# A nanobody against a Gordonia chromate resistance protein

A tryptophan set among the arginines of a helix marked the binding site on this target, a chromate resistance protein from Gordonia, or possibly one domain of it. A short strand and a glutamate-rich helix contributed further surface. All structures and binding outcomes described here were computed predictions, and none was measured.

Target sequence: MTEAWVMLVYRVPREPSTPRIAIWRKLRRYGAYQLTDGVVLLPASPRTREQLEWVAEDAVSAGGSGEVWEAAPTNPAELERIRTELQEARGAEYAEIVAEAQHVAEHADPAKQLGALRRRFREITRRDHFPTESRETARQALRTLADQVVEAEPARPS

Starting nanobody, numbered sequentially along the chain: QVQLVETGGGLVQPGGSLRLSCAASGFALKYRDMGWARQVPGKGLEWVSYILGGFMIFYQDSVKGRFTISRDNAKSTVYLQMNSLKPEDTAVYYCATDRREAIDIGEFDSWGQGTQVTVSS

A model of the two together, with the target as the first chain:
């Protein structure tokens, strides 16, 4: 099955740097794959198309240009490389959550740190287009931590 | 567990060069946005350079053409090559990374201890 992608081709003036950085931060938040400077890919869906259209508008507002296309790599090996790189990027983020969950009990306020880790987990899942077992591993680490924090807390005043 | 350690600072004459290194551990460098910032005496903290994703490199206007950011993922190290140094480059230089909850541009949430760069006759 050929997998459809949406591709953004954009340009932004080199100066000032702020609009280029803002656009990159949005693309990172969406979990986009950067093929090269000014060319990014997301798996095609109504949501991802809309996200790239917003970035295209940002590029135009910054004095540049942006176009959104539907596209796909013709080489199956290239498609698999892109999917794998996106999976590895999310996997690295989940691994950081797992590692931090193992050390939250040493934190001055473990319940607050658990909340922060849960927020980070949710943010990662929103950009995780090709989930792997690494997501479930992180979810389980947070569940285990939550049980430990609840058992360790004295009764809370209301 | 994220640790960033800067080295390579020192005293140098105007026009000289220094190469700063930032050894990173506790995360996969390849998948992180990385940067350098500096604390100039009497001023606030200011960004110097970003290396975002695999391809996007940005510099503050005052260092453009003189400084070069790079990274070596195999060594988990980020570099800042500083050429044609000026007295106004005197600062404590920090390596930084964004831990993934940044809503605003340039909000780094993990920092090294810093390395002093002094440009003086």
């Amino acid at each position: 099955m050929t997998e459809a992608w949406v591709m953004l081709v954009y340009r932004v003036p080199r100066e000032p740097s702020t609009p280029r950085i803002a656009i990159w931060r949005k693309l990172r938040r969406y979990g986009a794959y950067q093929l090269t400077d000014g060319v990014v890919l997301l798996p095609a869906s109504p949501r991802t198309r809309e996200q790239l259209e917003w970035v295209a508008e940002d590029a135009v507002s910054a004095g540049g240009s942006g176009e959104v296309w539907e596209a796909a790599p013709t080489n199956p090996a290239e498609l698999e490389r892109i999917r794998t790189e996106l999976q590895e990027a999310r996997g690295a983020e989940y691994a950081e959550i797992v590692a931090e969950a193992q050390h939250v009990a040493e934190h001055a306020d473990p319940a607050k740190q658990l909340g922060a880790l849960r927020r980070r987990f949710r943010e990662i899942t929103r950009r995780d287009h090709f989930p792997t077992e690494s997501r479930e591993t992180a979810r389980q680490a947070l569940r285990t931590l939550a049980d430990q924090v609840v058992e360790a807390e004295p009764a809370r005043p209301s | 567990q994220v640790q960033l350690v800067e080295t390579g600072g020192g005293l140098v004459q105007p026009g000289g060069s220094l190469r700063l290194s930032c050894a990173a551990s506790g995360f996969a460098l390849k998948y992180r946005d990385m940067g350098w910032a500096r604390q100039v005496p009497g001023k606030g903290l200011e960004w110097v350079s970003y290396i975002l994703g695999g391809f996007m490199i940005f510099y503050q206007d005052s260092v453009k053409g003189r400084f070069t950011i790079s990274r070596d993922n195999a060594k988990s190290t980020v570099y800042l090559q500083m050429n044609s140094l000026k007295p106004e480059d005197t600062a404590v230089y920090y390596c930084a990374t964004d831990r993934r909850e940044a809503i605003d541009i340039g909000e780094f949430d993990s920092w090294g201890q810093g390395t002093q760069v002094t440009v003086s006759s």

In the starting model, the binder's CDR2 loop rested on target Ile21, Trp24 and Gln34, its CDR1 met target Glu88 and Glu96, and two of its aspartates paired with target Arg25 and Arg28. Each round mutated the incumbent, the best design so far, and was compared with it.

1. Binder Arg32 to Tyr in CDR1, with Tyr50 to Phe in CDR2, ranked far worse. Arg32 had formed a salt bridge with target Glu96, and Tyr50 had lain against target Ile21. The mutant could not be placed reliably, so its contacts were unknown. Losing the charge pair was a plausible cause, but the two mutations were not separated. The starting design stayed.

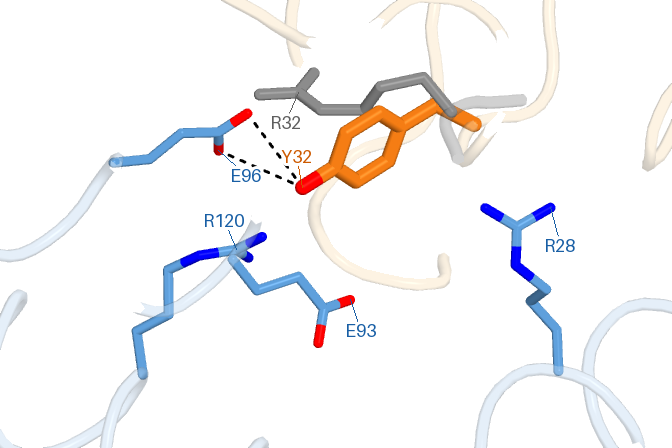
Binder Arg32 to Tyr near target Arg28, Glu93, Glu96 and Arg120, with the old side chain gray, the new one orange and target residues blue. Only one of the repeated predictions is pictured each time, with dashes for its possible hydrogen bonds; the text counts only contacts that most of the models share.

2. Binder Ile105 to Pro, in CDR3, left predicted affinity about the same. Isoleucine had touched target Ile21 and Ala22, whereas proline leaned on target Arg25. One nonpolar contact apparently substituted for another, and the mutation was not kept.

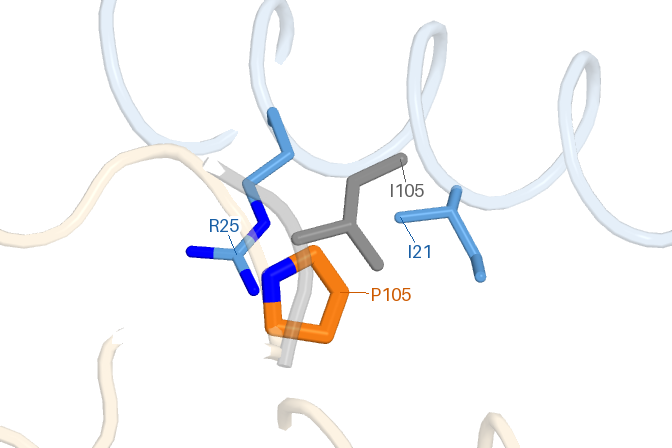
Binder Ile105 to Pro near target Ile21 and Arg25, with the old binder laid onto the new pose.

3. With binder Arg100 to Pro, also in CDR3, predicted affinity was higher. The arginine had only grazed target Arg28. Proline packed against both Arg28 and Arg127 of the target, and binder Glu101 gained contact with target Glu123. Removing a positive charge from these basic surroundings probably helped the loop settle. This design became the incumbent.

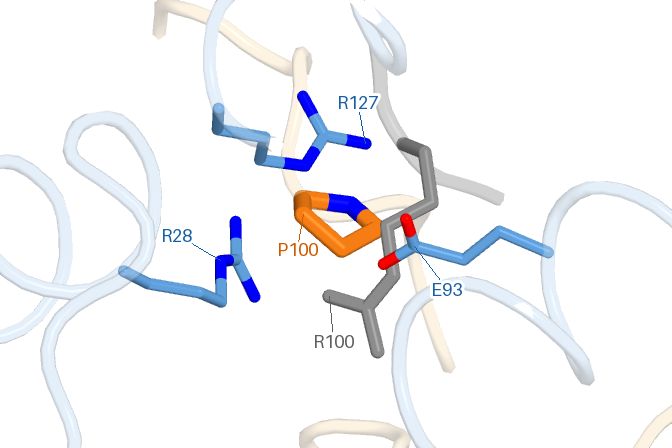
Binder Arg100 to Pro near target Arg28, Glu93 and Arg127.

4. Binder Arg32 to Val was computed to be strongly unfavorable and was discarded. Valine could not replace the salt bridge to target Glu96, and again no dependable binding pose emerged. Made alone, this mutation suggested that the charge pair anchored CDR1, and that its loss could have sufficed to explain round 1.

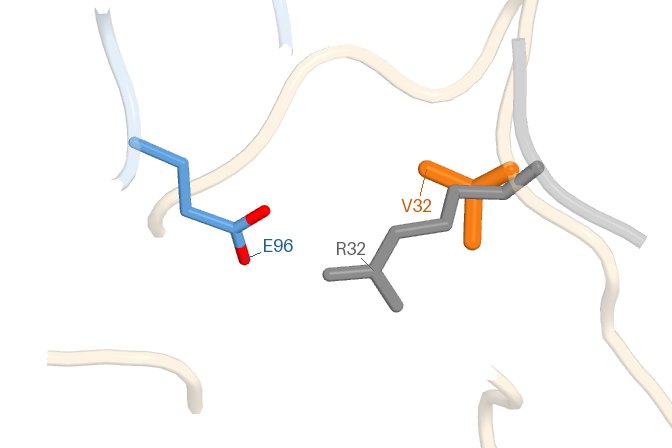
Binder Arg32 to Val near target Glu96.

5. Binder Gly53 to Ser, Tyr59 to Ile and Asp98 to Asn together ranked worse. Gly53 had skimmed target Trp24 and Gln34, while serine skimmed target Arg28. Position 59 gave up a faint contact with target Ser17, and neutral Asn98 lost the salt bridges to target Arg25 and Arg28. Binder Asp33 and Tyr50 also lost packing, although the CDR3 backbone gained hydrogen bonds to target Arg28. The missing charge was a likely cost, though not an isolated one. The incumbent stood.

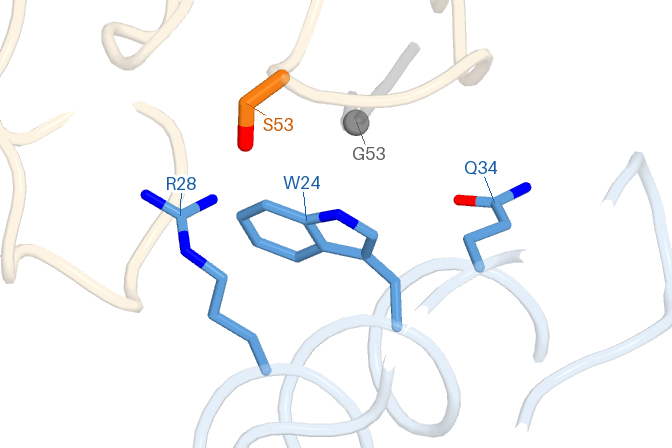
Binder Gly53 to Ser near target Trp24, Arg28 and Gln34.

6. Binder Leu52 to Phe, in CDR2, was computed to be roughly neutral. Both side chains packed against target Ile21 and Trp24, while elsewhere binder Ile105 slipped off target Ala22. The hydrophobic patch seemed to accept a ring without rewarding it, and leucine was retained.

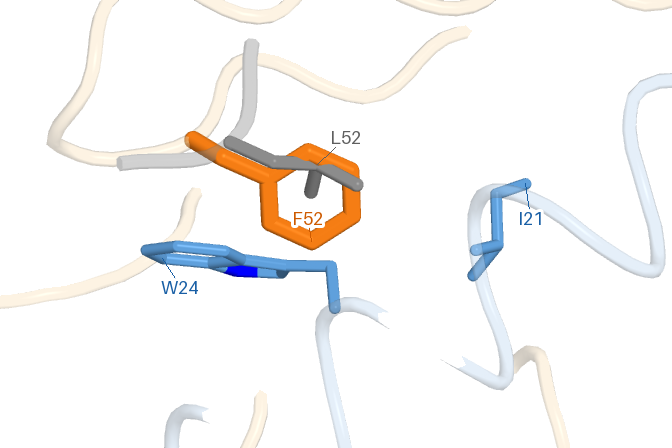
Binder Leu52 to Phe near target Ile21 and Trp24.

7. After binder Phe27 to Ile, in CDR1, the ranking hardly moved. The ring had rested on target Glu96, which isoleucine scarcely reached, and binder Ile105 again lost target Ala22. Neither contact appeared to contribute much. Phenylalanine stayed.

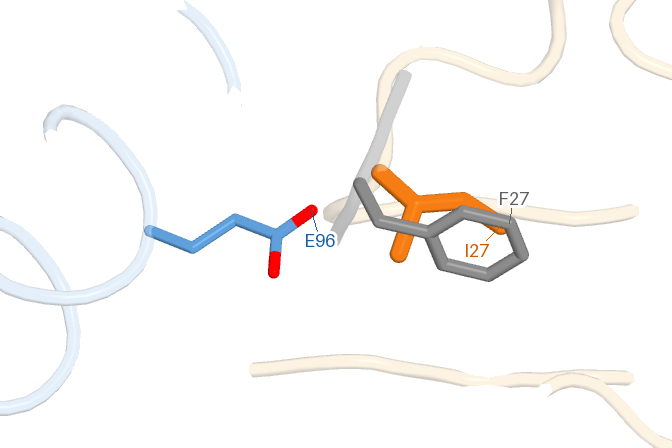
Binder Phe27 to Ile near target Glu96.

8. Binder Gly53 to Leu, in CDR2, lowered predicted affinity. Leucine packed against target Trp24 and Arg28, where glycine had merely brushed Trp24 and Gln34, so the amount of contact did not explain the result. The loop may have needed glycine's small size or backbone freedom, which would also fit the serine of round 5. Glycine was kept.

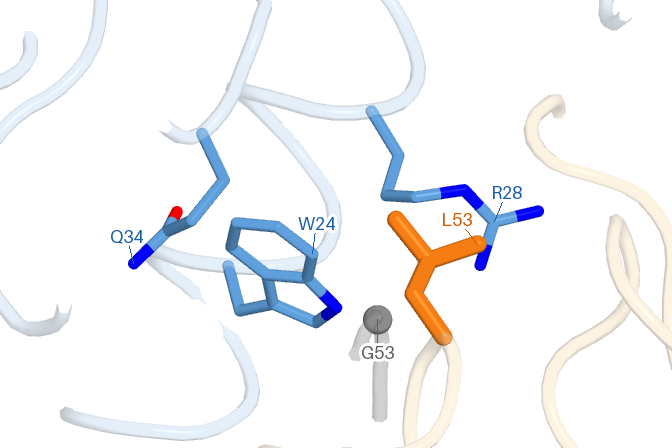
Binder Gly53 to Leu near target Trp24, Arg28 and Gln34.

9. Binder Gly54 to Arg and Pro100 to Ala gave a design expected to be a much stronger binder. Gly54 had no lasting contact, but arginine hydrogen-bonded to target Tyr33 and the backbone of target Gln34, despite the nearby like charge of target Arg81. Ala100 kept the packing on target Arg28 and let go of Arg127. Either the new bonds to the strand or a less constrained CDR3 could have been responsible. Both mutations entered the incumbent.

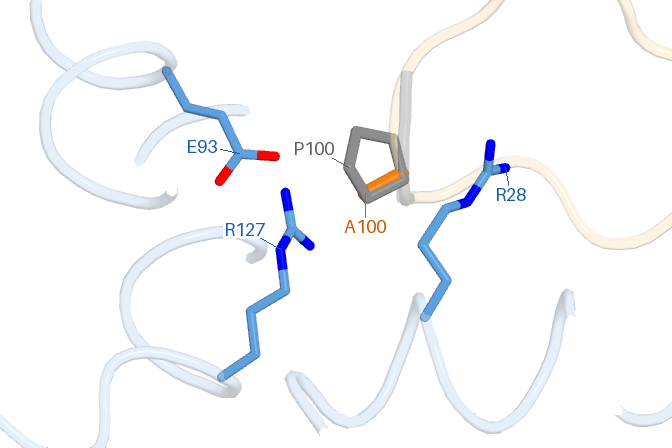
Binder Pro100 to Ala near target Arg28, Glu93 and Arg127.

10. Binder Ala102 to Ser and Ile103 to Leu, both in CDR3, made no appreciable difference to predicted affinity. Position 102 kept its hydrogen bond to target Arg28, which used the backbone and so needed no particular side chain. Leu103 extended isoleucine's contact with target Arg29 to Arg25 and Lys26, perhaps gaining little from such flexible partners. Neither was adopted.

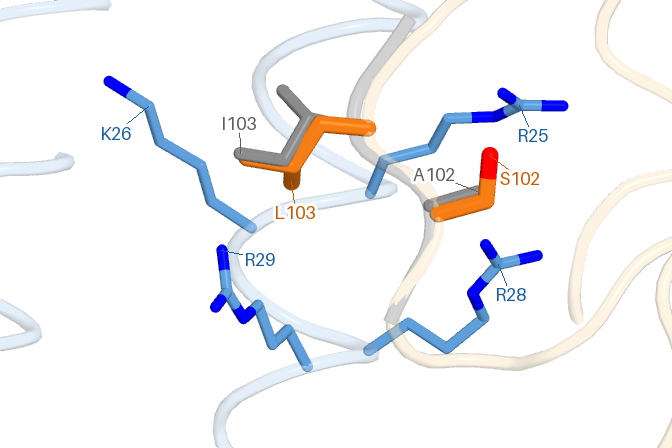
Binder Ile103 to Leu and Ala102 to Ser near target Arg25, Lys26, Arg28 and Arg29.

11. Binder Leu52 to Ser was expected to give a weaker binder. Serine still touched target Trp24 and added hydrogen bonds to it and to target Arg28, but no longer covered target Ile21. Despite gains elsewhere, binder Asp33 lost its hydrogen bond to target Trp24, and binder Asp98 its salt bridge to target Arg28. Taken with round 6, this suggested that hydrophobic bulk served position 52 better than polar bonds. Leucine remained.

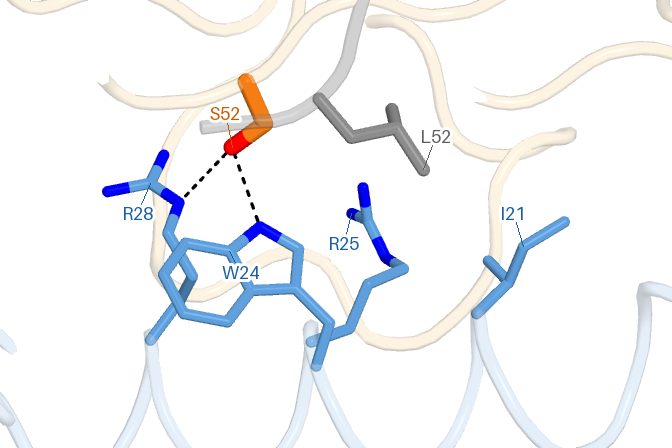
Binder Leu52 to Ser near target Ile21, Trp24, Arg25 and Arg28.

12. Binder Tyr31 to Phe, Arg32 to Lys and Glu101 to Gly together ranked better. Phe31 lost the hydrogen bond to target Glu88 but still lay across Glu88, Ala89 and Ala92. Lys32 preserved the salt bridge to target Glu96. Gly101 surrendered a salt bridge to target Arg127 and packing on target Glu123, leaving only light contacts. Meanwhile binder Arg99 paired with target Glu100, and binder Val2 and Ala100 met target Glu96 and Glu93, respectively. Binder Phe27 lost its packing, and binder Arg54 its bond to target Tyr33. CDR3 appeared to have shifted toward the acidic helix, though no single mutation could be credited. All three were carried forward.

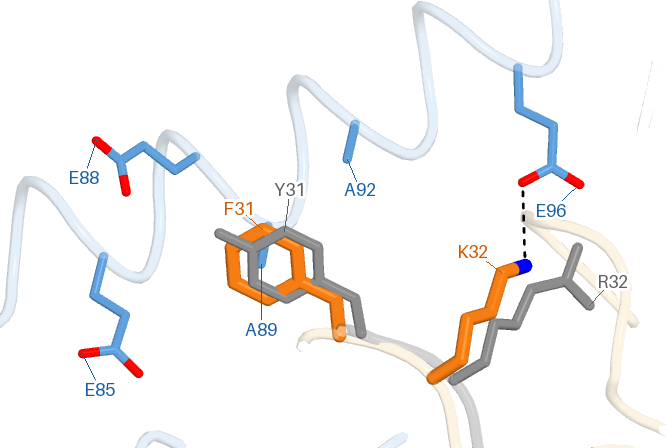
Binder Tyr31 to Phe and Arg32 to Lys near target Glu85, Glu88, Ala89, Ala92 and Glu96.

13. With binder Phe27 to Tyr, Phe55 to Val and Ile105 to Tyr, predicted affinity was far lower. Tyr27 gained packing on target Glu96, but Val55 lost the ring's hold on target Gln34, Thr36 and Asp37. Tyr105 only brushed target Arg25 and Arg29, where isoleucine had fitted against both and against Arg28. Two packing sites had thus deteriorated at once, and either could have dominated. The incumbent was unchanged.

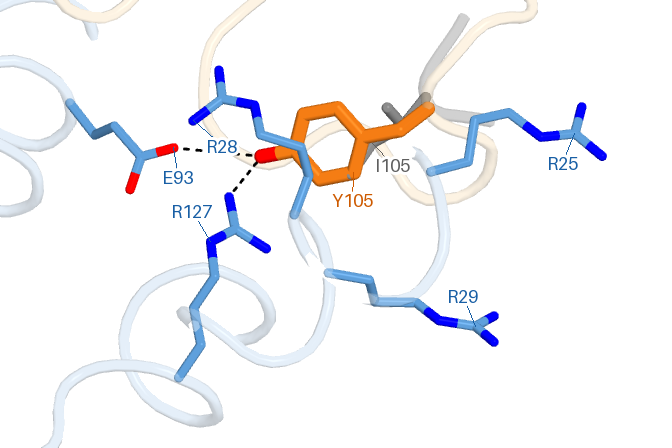
Binder Ile105 to Tyr near target Arg25, Arg28, Arg29, Glu93 and Arg127.

14. Binder Phe27 to Tyr, paired with Phe31 to Tyr, was computed to be unfavorable. Tyr27 again pressed on target Glu96. Tyr31 kept its packing, restored the hydrogen bond to target Glu88 and added a backbone bond to target Arg28. However, binder Arg99 lost its salt bridge to target Glu100, which may have outweighed these gains. Both phenylalanines stayed.

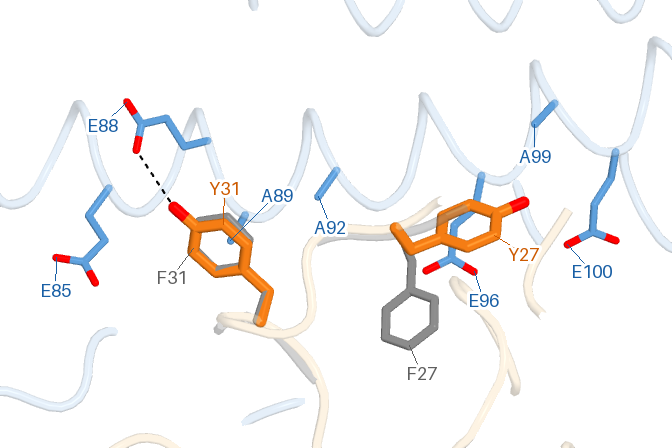
Binder Phe31 to Tyr and Phe27 to Tyr near target Glu85, Glu88, Ala89, Ala92, Glu96, Ala99 and Glu100.

15. Binder Ala100 to Pro ranked far worse and was rejected. Both residues packed against target Glu93 and Glu96 and made a backbone hydrogen bond to target Arg120. Proline, lacking an amide hydrogen, lost alanine's backbone bond to Glu96. The salt bridge from binder Arg99 to target Glu100 also disappeared, as did some packing by binder Val2 and Ile105. Proline had improved on arginine in round 3, but the loop now lay differently and seemed to need a hydrogen-bond donor here.

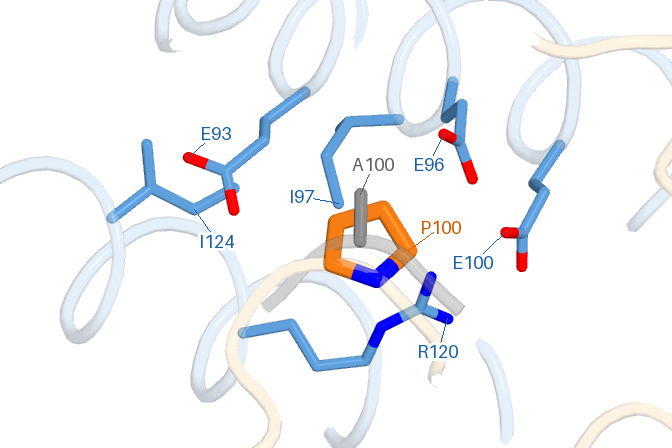
Binder Ala100 to Pro near target Glu93, Glu96, Ile97, Glu100, Arg120 and Ile124.

The design from round 12 was the best overall. It ranked far better than the start, had a confidently predicted interface, and carried Tyr31 to Phe, Arg32 to Lys, Gly54 to Arg, Arg100 to Ala and Glu101 to Gly.

Final nanobody: QVQLVETGGGLVQPGGSLRLSCAASGFALKFKDMGWARQVPGKGLEWVSYILGRFMIFYQDSVKGRFTISRDNAKSTVYLQMNSLKPEDTAVYYCATDRAGAIDIGEFDSWGQGTQVTVSS

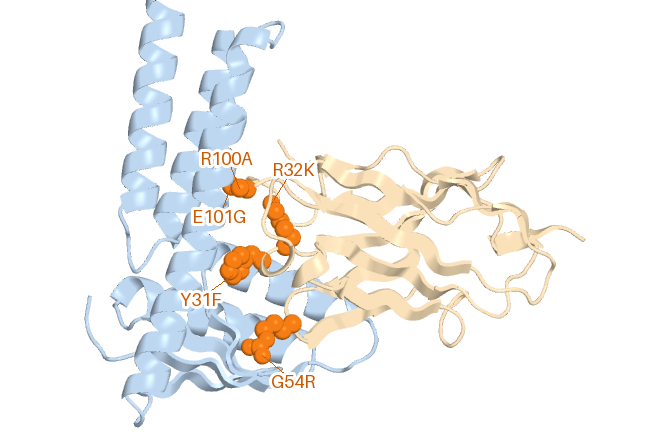
The final complex, with the target pale blue, the binder pale orange and side chains that differ from the start as orange spheres.

The predictions favored a binder that combined hydrophobic cover with well-placed charges. Target Ile21 and Trp24 called for leucine or phenylalanine at binder position 52, beside Tyr50, Met56 and Phe58. Target Glu96 called for arginine or lysine at binder position 32. In the final model, binder Asp33 paired with target Arg28 and binder Arg99 with target Glu100. Binder Phe31 covered target Glu88, Ala89 and Ala92, binder Phe55 covered target Gln34, Thr36 and Asp37, and binder Ile105 lay along the target's arginines, although the value of these rings and of that isoleucine was not individually established.

Within the binder, the predictions also favored glycine at position 53 and a small residue with a free backbone amide at position 100. They argued against an uncharged residue at 32, a small polar one at 52, bulk at 53 and proline at 100 in the final loop arrangement. Added hydrogen bonds were no assurance of higher predicted affinity when existing packing or salt bridges were lost with them.